User: A tryptophan sits in a loop of my target, a Nudix hydrolase domain-containing protein from Actinomycetes. What does a nanobody need to bind the surface around it?

Target: MEPLAAEVWVIDPACTHVLLVRHRWRGWVPPGGKVEPGETPRAAASRELVEETGVWAELLPVPAAVSVRSYRADWSPTLGLSYAAIVDRDVPLDGQSGQPPRWFDLGEEWESVFPEDRGRIRAHVRRLAAGRSGAAC

Starting nanobody: QLQLVESGGGLVQPGGSLRLSCEASGFTFSEPGTYWYRQAPGKQRELVAFIAFNDYTRYADSVKGRFTISRDNAKNTVYLQMNSLRPEDTAIYYCAKLVMINGIAFAYWGKGTPVTVSS

Here is the predicted structure of the unmutated complex.
């Protein structure tokens, strides 16, 4: 059975910030986690978003990105789907134990075992800005 | 029209109980979560409890074991059962939901219901 994960890039309406959660080992990462048996990646992304940040929002219809990462204890690769959602910066946040979720400016760097995430998110934001309007910047 | 109407607040002695209700109407958001927040005079608004569409719940540490959030989807109502009330629970209690406007999630707040806990 192939490991599958899903996450959400939560972007503000101005497309300048992303909402991240603090992971003990991985640093600041998008809210997300494992896709459970019988669950679609889209459903898993929404569930993880609510569980980790208290935010419920409709995800954009097409995944923003796909990745393959090796971060499990046995080093097996995990296929990851990254969805996006546009959320006002003033919505209430409620993080899981330890650390509240935080908005990061896309122009700043943050501590993460996935340093490429900032570039991937910025590229997606540029695609939203270049495409048709509606939900995004 | 979107409406969130809180009710059930009032004056109660320490150790007493109240049940707050948040009745929602006009929300087309298929799976909204519902938040309870409170604001005491001179303090910032703080989260009390949250319930997701799948009955996942979270509570502020200060109310765990005393407050219970629940919902009745047939009535579009979320409840906050508050037991073992203390003077520090005195606040205006607000319910909130996230609403989608043009694909953007915003917070929508009720008007609040006051709760006073005093002897």
């Amino acid at each position: 059975m192939e490991p599958l994960a899903a996450e959400v890039w939560v972007i503000d309406p101005a497309c300048t910030h992303v909402l991240l959660v603090r992971h003990r080992w991985r640093g600041w990462v998008p809210p997300g986690g494992k896709v459970e048996p019988g669950e679609t990646p889209r459903a898993a992304a929404s569930r993880e978003l609510v569980e980790e940040t208290g935010v419920w929002a409709e995800l954009l219809p097409v995944p923003a990105a796909v990745s393959v990462r090796s971060y499990r204890a046995d080093w097996s690769p995990t296929l990851g789907l990254s969805y996006a959602a546009i959320v006002d910066r003033d919505v209430p946040l409620d993080g899981q134990s330890g650390q509240p979720p935080r908005w990061f400016d896309l122009g700043e760097e943050w501590e993460s075992v996935f340093p490429e995430d900032r570039g991937r998110i910025r590229a997606h934001v540029r695609r939203l800005a270049a495409g048709r309007s509606g939900a995004a910047c | 029209q979107l409406q969130l109407v809180e009710s059930g607040g009032g004056l109660v002695q320490p150790g007493g109980s109240l049940r707050l209700s948040c009745e929602a109407s006009g929300f087309t958001f298929s799976e909204p979560g519902t938040y309870w927040y409170r604001q005491a005079p001179g303090k910032q608004r703080e989260l009390v409890a949250f319930i997701a569409f799948n009955d996942y719940t979270r509570y502020a540490d200060s109310v765990k074991g005393r407050f219970t959030i629940s919902r009745d989807n047939a009535k579009n109502t979320v409840y906050l059962q508050m037991n073992s009330l203390r003077p520090e629970d005195t606040a205006i209690y607000y319910c909130a939901k996230l609403v989608m406007i043009n694909g953007i999630a915003f917070a929508y707040w009720g008007k609040g219901t006051p709760v006073t806990v005093s002897s």

Advisor: The structures and outcomes here are a model's predictions, plausible but untested by experiment. Numbering runs sequentially along each chain, with no antibody scheme. The tryptophan is target W56, and the nanobody covers both its loop and the target stretch from I86 to Q96.

User: The first step is Y56I, A105Y and F106V. Binder Y56 touches target E51. In CDR3, A105 makes backbone hydrogen bonds with target I86 and D88, and F106 rests on D88. Do these mutations improve binding?

Advisor: No, predicted binding is far worse, with no reliable pose. Tyrosine may be too bulky where the backbones pair, though any of the three could contribute. The start remains the running best.

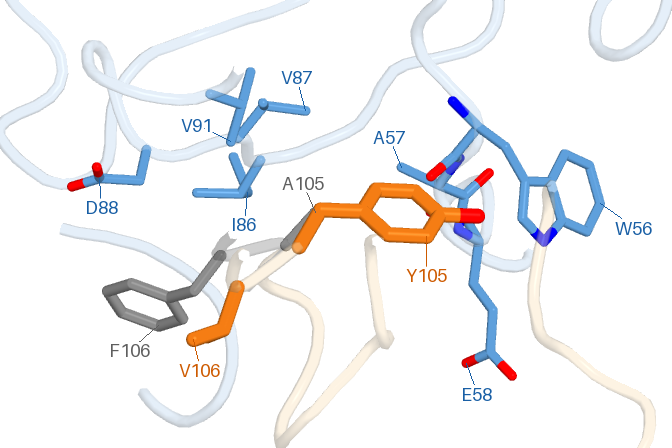
A105Y and F106V overlaid on the earlier pose near target I86, V87 and D88, with old side chains gray, new ones orange and target residues blue. Each close-up shows one of several predicted models, with close polar atoms joined by dashes; the text goes by what most predictions agree on, which may be fewer bonds.

User: Next come F29I, P32S and Y35L in CDR1. F29 has no steady contact, P32 grazes target W56, and Y35 lies against target G54 and P92, hydrogen-bonding to the G54 backbone. Does this undermine what the running best does well?

Advisor: Yes, severely: the model cannot place this variant with confidence. Leucine lacks tyrosine's hydroxyl, so losing that hydrogen bond is a plausible cause.

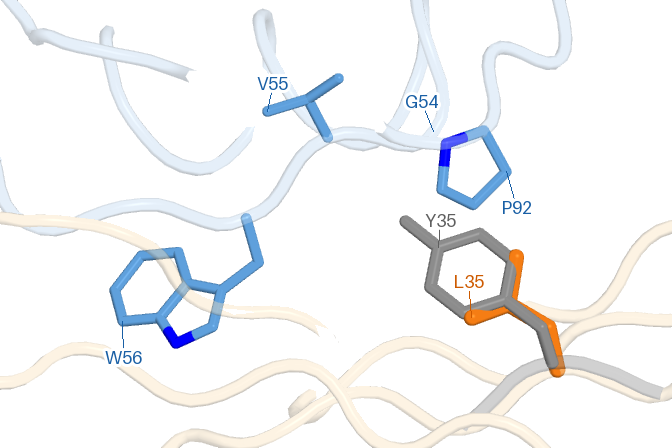
Y35L overlaid on the earlier pose beside target G54 and P92.

User: Tighter or looser binding after A105T and F106Y, where the binder runs along target I86, V87 and D88?

Advisor: Tighter, by prediction, and this becomes the running best. Both positions keep their contacts, and binder W109 gains hydrogen bonds to target D90, while binder R58 and L98 lose touch with target Q96 and V55, respectively. Threonine favors an extended backbone and may steady the pairing, but its share can't be separated from tyrosine's.

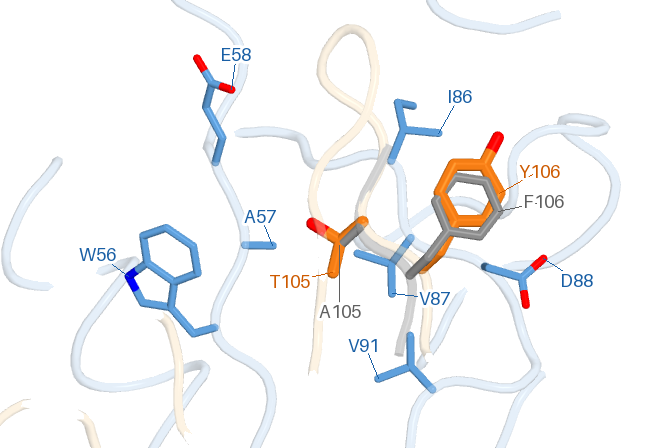
A105T and F106Y beside target I86, V87 and D88.

User: Binder P32 now rests on target W56, and G103 brushes target E58 and I86. Do P32E and G103A improve binding?

Advisor: No, they are expected to make it much worse. E32 only grazes W56, A103 skims target L60 and I86, and binder W109 loses its bonds to target D90. A charge may suit the tryptophan's ring poorly, or CDR3 may need glycine's flexibility.

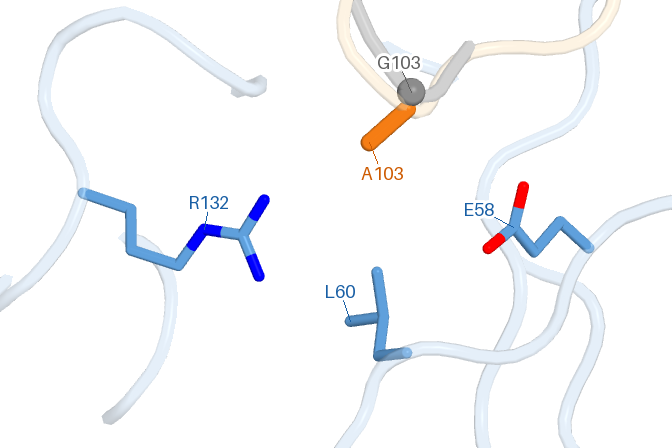
G103A near target E58, L60 and R132.

User: Take P32L, A52L and D55G. P32 contacts target W56, while the two CDR2 residues have no steady partner. Do they undermine the running best?

Advisor: No, they build on it with a large predicted gain, and all three carry forward. L32 keeps the W56 contact, L52 reaches target V50, and G55 still has no partner. Binder F50 now meets target G54, and R58 hydrogen-bonds to the target's V50 backbone. Fuller hydrophobic coverage probably helps, though no single mutation can take the credit.

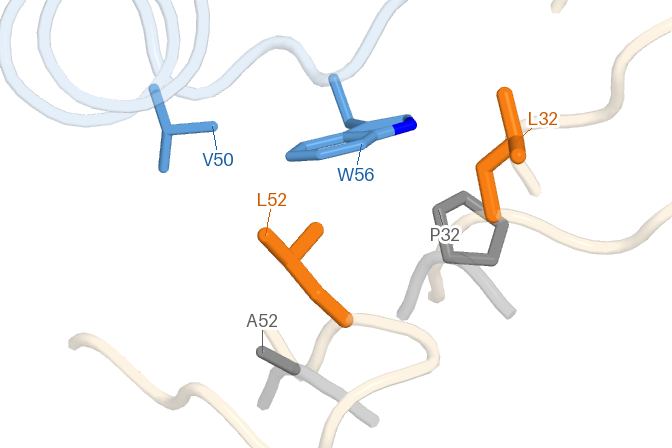
P32L and A52L with target V50 and W56.

User: T105A and Y106F restore the original residues along target I86 to D88. Tighter or looser?

Advisor: Far looser in the model, which finds no convincing pose. This supports the earlier gain from the pair, without showing which member matters more.

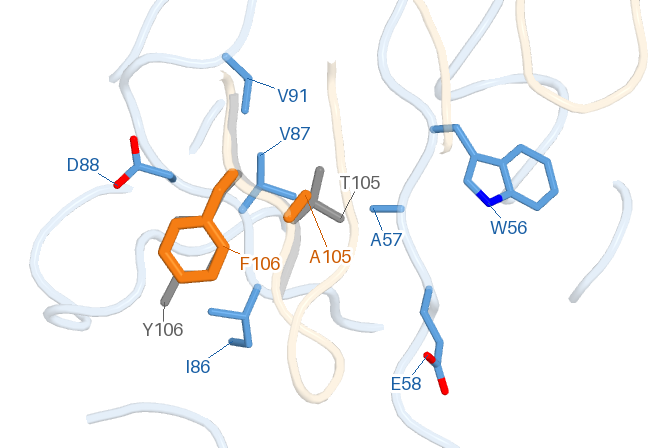
T105A and Y106F overlaid on the earlier pose along target I86, V87 and D88.

User: What about Y35G, N102D and G103D? Y35 holds target G54 and P92, N102 grazes target A135, and G103 skims target E58 and I86. Does binding improve?

Advisor: No, computed binding is far worse, and the pose shifts. G35 just reaches target W56, D102 has no steady contact, and D103 brushes target T40 and R42. Among other losses, binder Y37 gives up a hydrogen bond to the backbone of target L93. Removing the tyrosine likely leaves a hole, and target E58 may repel the new acids.

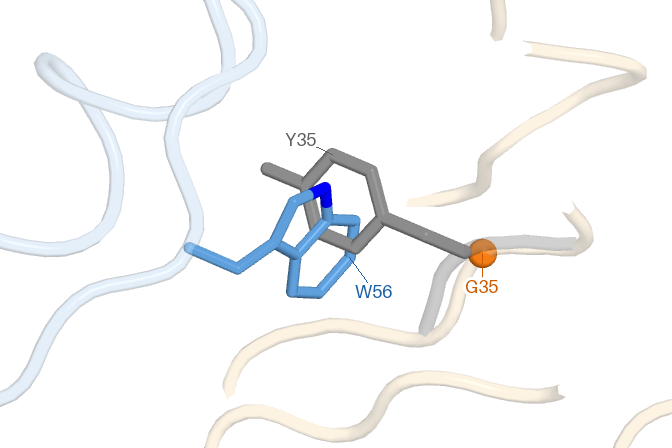
Y35G near target W56, with the old binder overlaid on the new pose.

User: In CDR3, M100 lies against target E58, G103 is near it, and I104 touches target I86 and A135. Do M100P, G103F and I104S undermine the running best?

Advisor: Yes, the prediction is much poorer and leaves the pose uncertain. Adding proline and removing glycine could reshape the loop, while serine offers little to the hydrophobic I86.

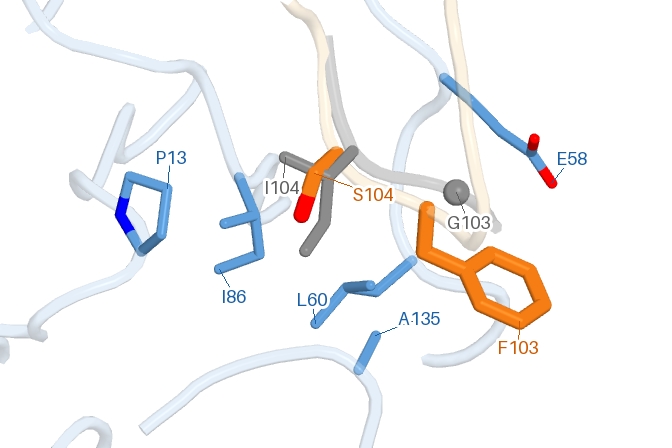
I104S and G103F overlaid on the earlier pose near target E58, I86 and A135.

User: Binder F53 leans on target W56, and L98 on target V91. Tighter or looser after F53P and L98D?

Advisor: Much looser, as modelled, with no dependable placement. Burying aspartate beside a valine is probably costly, and proline may distort CDR2.

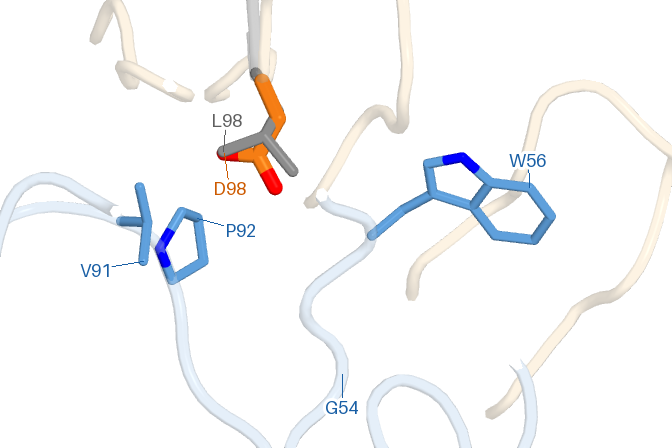
L98D near target W56, V91 and P92.

User: Consider L32I, F50D and M100I. L32 touches target W56, F50 touches target V50 and G54, and M100 touches target E58. Do they improve binding?

Advisor: No, predicted binding falls sharply, and no clear pose emerges. F50D is the most drastic change chemically, putting a charge on a nonpolar patch, but the two isoleucines may also fit badly.

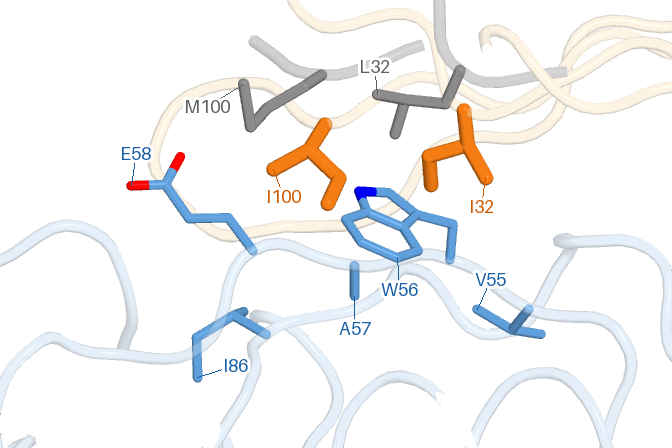
M100I and L32I overlaid on the earlier pose near target W56 and E58.

User: Y35F changes the binder residue bonded to target G54, and I104L the one against target I86 and A135. Does that undermine the running best?

Advisor: Yes, the predicted loss is large, with no trustworthy pose despite such similar side chains. The missing hydroxyl is a likely cause, consistent with the leucine and glycine variants at 35, although the shape at 104 may matter too.

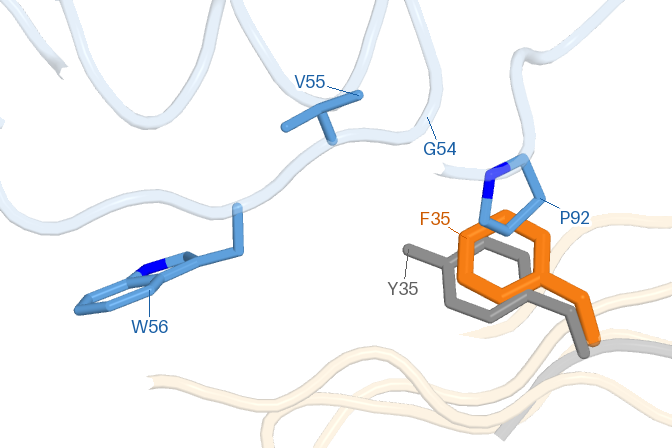
Y35F beside target G54 and P92.

User: Binder L32 and F53 both contact target W56. Tighter or looser after L32V and F53L?

Advisor: Neither, really: predicted binding is about the same, so the running best stays. V32 still meets W56, but L53 has no steady contact. Binder I104 leaves target A135, and W109 loses one bond to target D90. The ring at 53 seems dispensable, at least alongside valine at 32.

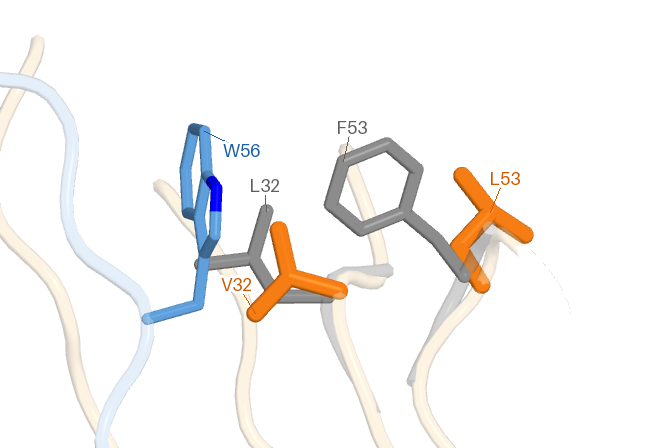
L32V and F53L beside target W56.

User: Binder I104, T105 and Y106 line target I86 to D88. Do I104F, T105W and Y106F improve binding?

Advisor: No, it is computed to be far worse, and the pose is unresolved. As with tyrosine earlier, a large ring at 105 may obstruct the backbone pairing, though neither is tested alone.

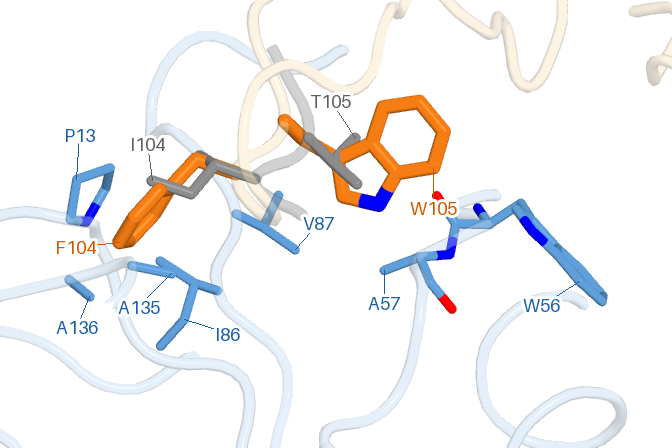
T105W and I104F overlaid on the earlier pose near target P13, I86 and V87.

User: Now E31D, L98A and M100L. E31 has no steady contact in the running best, L98 touches target V91, and M100 touches target E58. Do these undermine it?

Advisor: No, they build on it in the prediction, giving a new running best. D31 and A98 have no steady partners, and L100 keeps the E58 contact. Binder T105 now reaches V91, while I104 loses target A135. The smaller alanine may let CDR3 settle differently, but the contacts don't clearly explain the gain. If L98D hurts, its charge is a likelier reason than the loss of leucine.

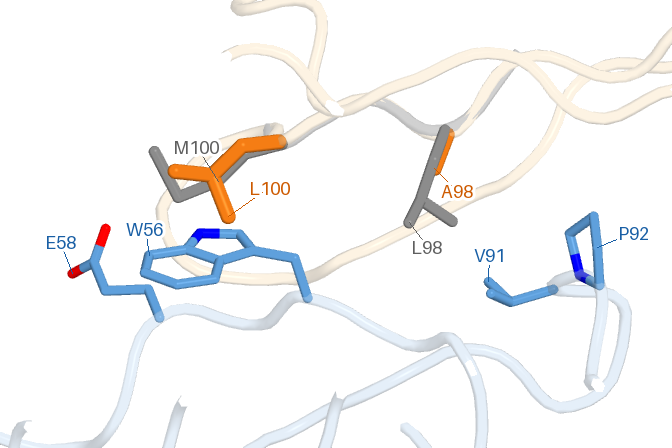
L98A and M100L near target E58 and V91.

User: Binder Y35 meets target G54 and P92, F53 meets target W56, and Y106 meets target D88. Tighter or looser after Y35L, F53Q and Y106N?

Advisor: Far looser, the model suggests, with no credible pose. Three aromatic rings go at once, and the lost Y35 hydrogen bond is again a suspect.

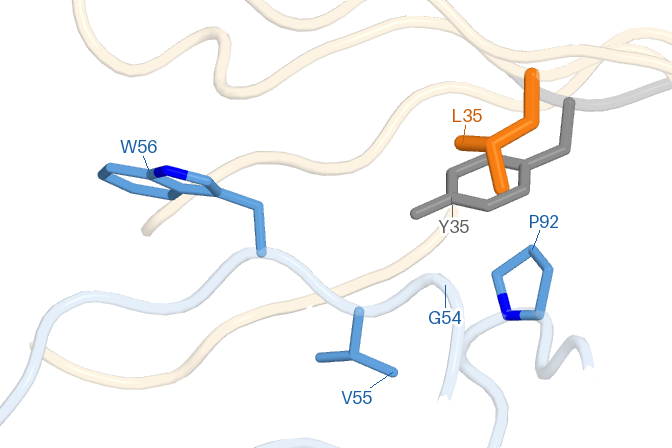
Y35L near target G54, W56 and P92.

User: Which design comes out best overall?

Advisor: The one carrying E31D, P32L, A52L, D55G, L98A, M100L, A105T and F106Y. It is predicted to bind far better than the start, with a confidently modelled interface.

Its sequence: QLQLVESGGGLVQPGGSLRLSCEASGFTFSDLGTYWYRQAPGKQRELVAFILFNGYTRYADSVKGRFTISRDNAKNTVYLQMNSLRPEDTAIYYCAKAVLINGITYAYWGKGTPVTVSS

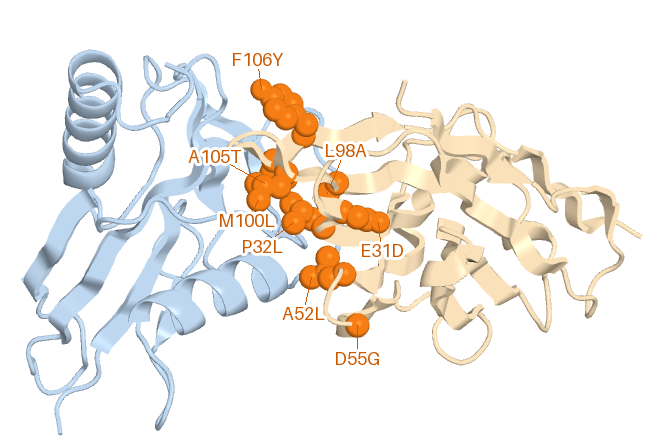
The whole final complex, with the target pale blue, the binder pale orange and side chains that differ from the start as orange spheres.

User: So what does this target want from a binder?

Advisor: The predictions favor hydrophobic cover for target W56 and V50, supplied by binder L32, F53, L52 and Y56, with some latitude at 32 and 53. They favor tyrosine at 35, whose hydroxyl can bond to the backbone of target G54, with binder F50 alongside.

In CDR3, they favor a compact threonine at 105, pairing backbones with target I86 and D88 and hydrogen-bonding to the W56 backbone. Isoleucine at 104 and tyrosine at 106 flank it, while alanine suffices at 98 with leucine at 100. Polar contacts complete the interface: binder R58 forms a salt bridge with target D94, Y37 bonds to the backbone of target L93, and W109 bonds to target D90.

They disfavor replacing binder Y35, acids at 32, 50 or 98, large rings at 105, proline at 53 or 100, and giving up glycine at 103. Each warning is an inference, since every step combines mutations.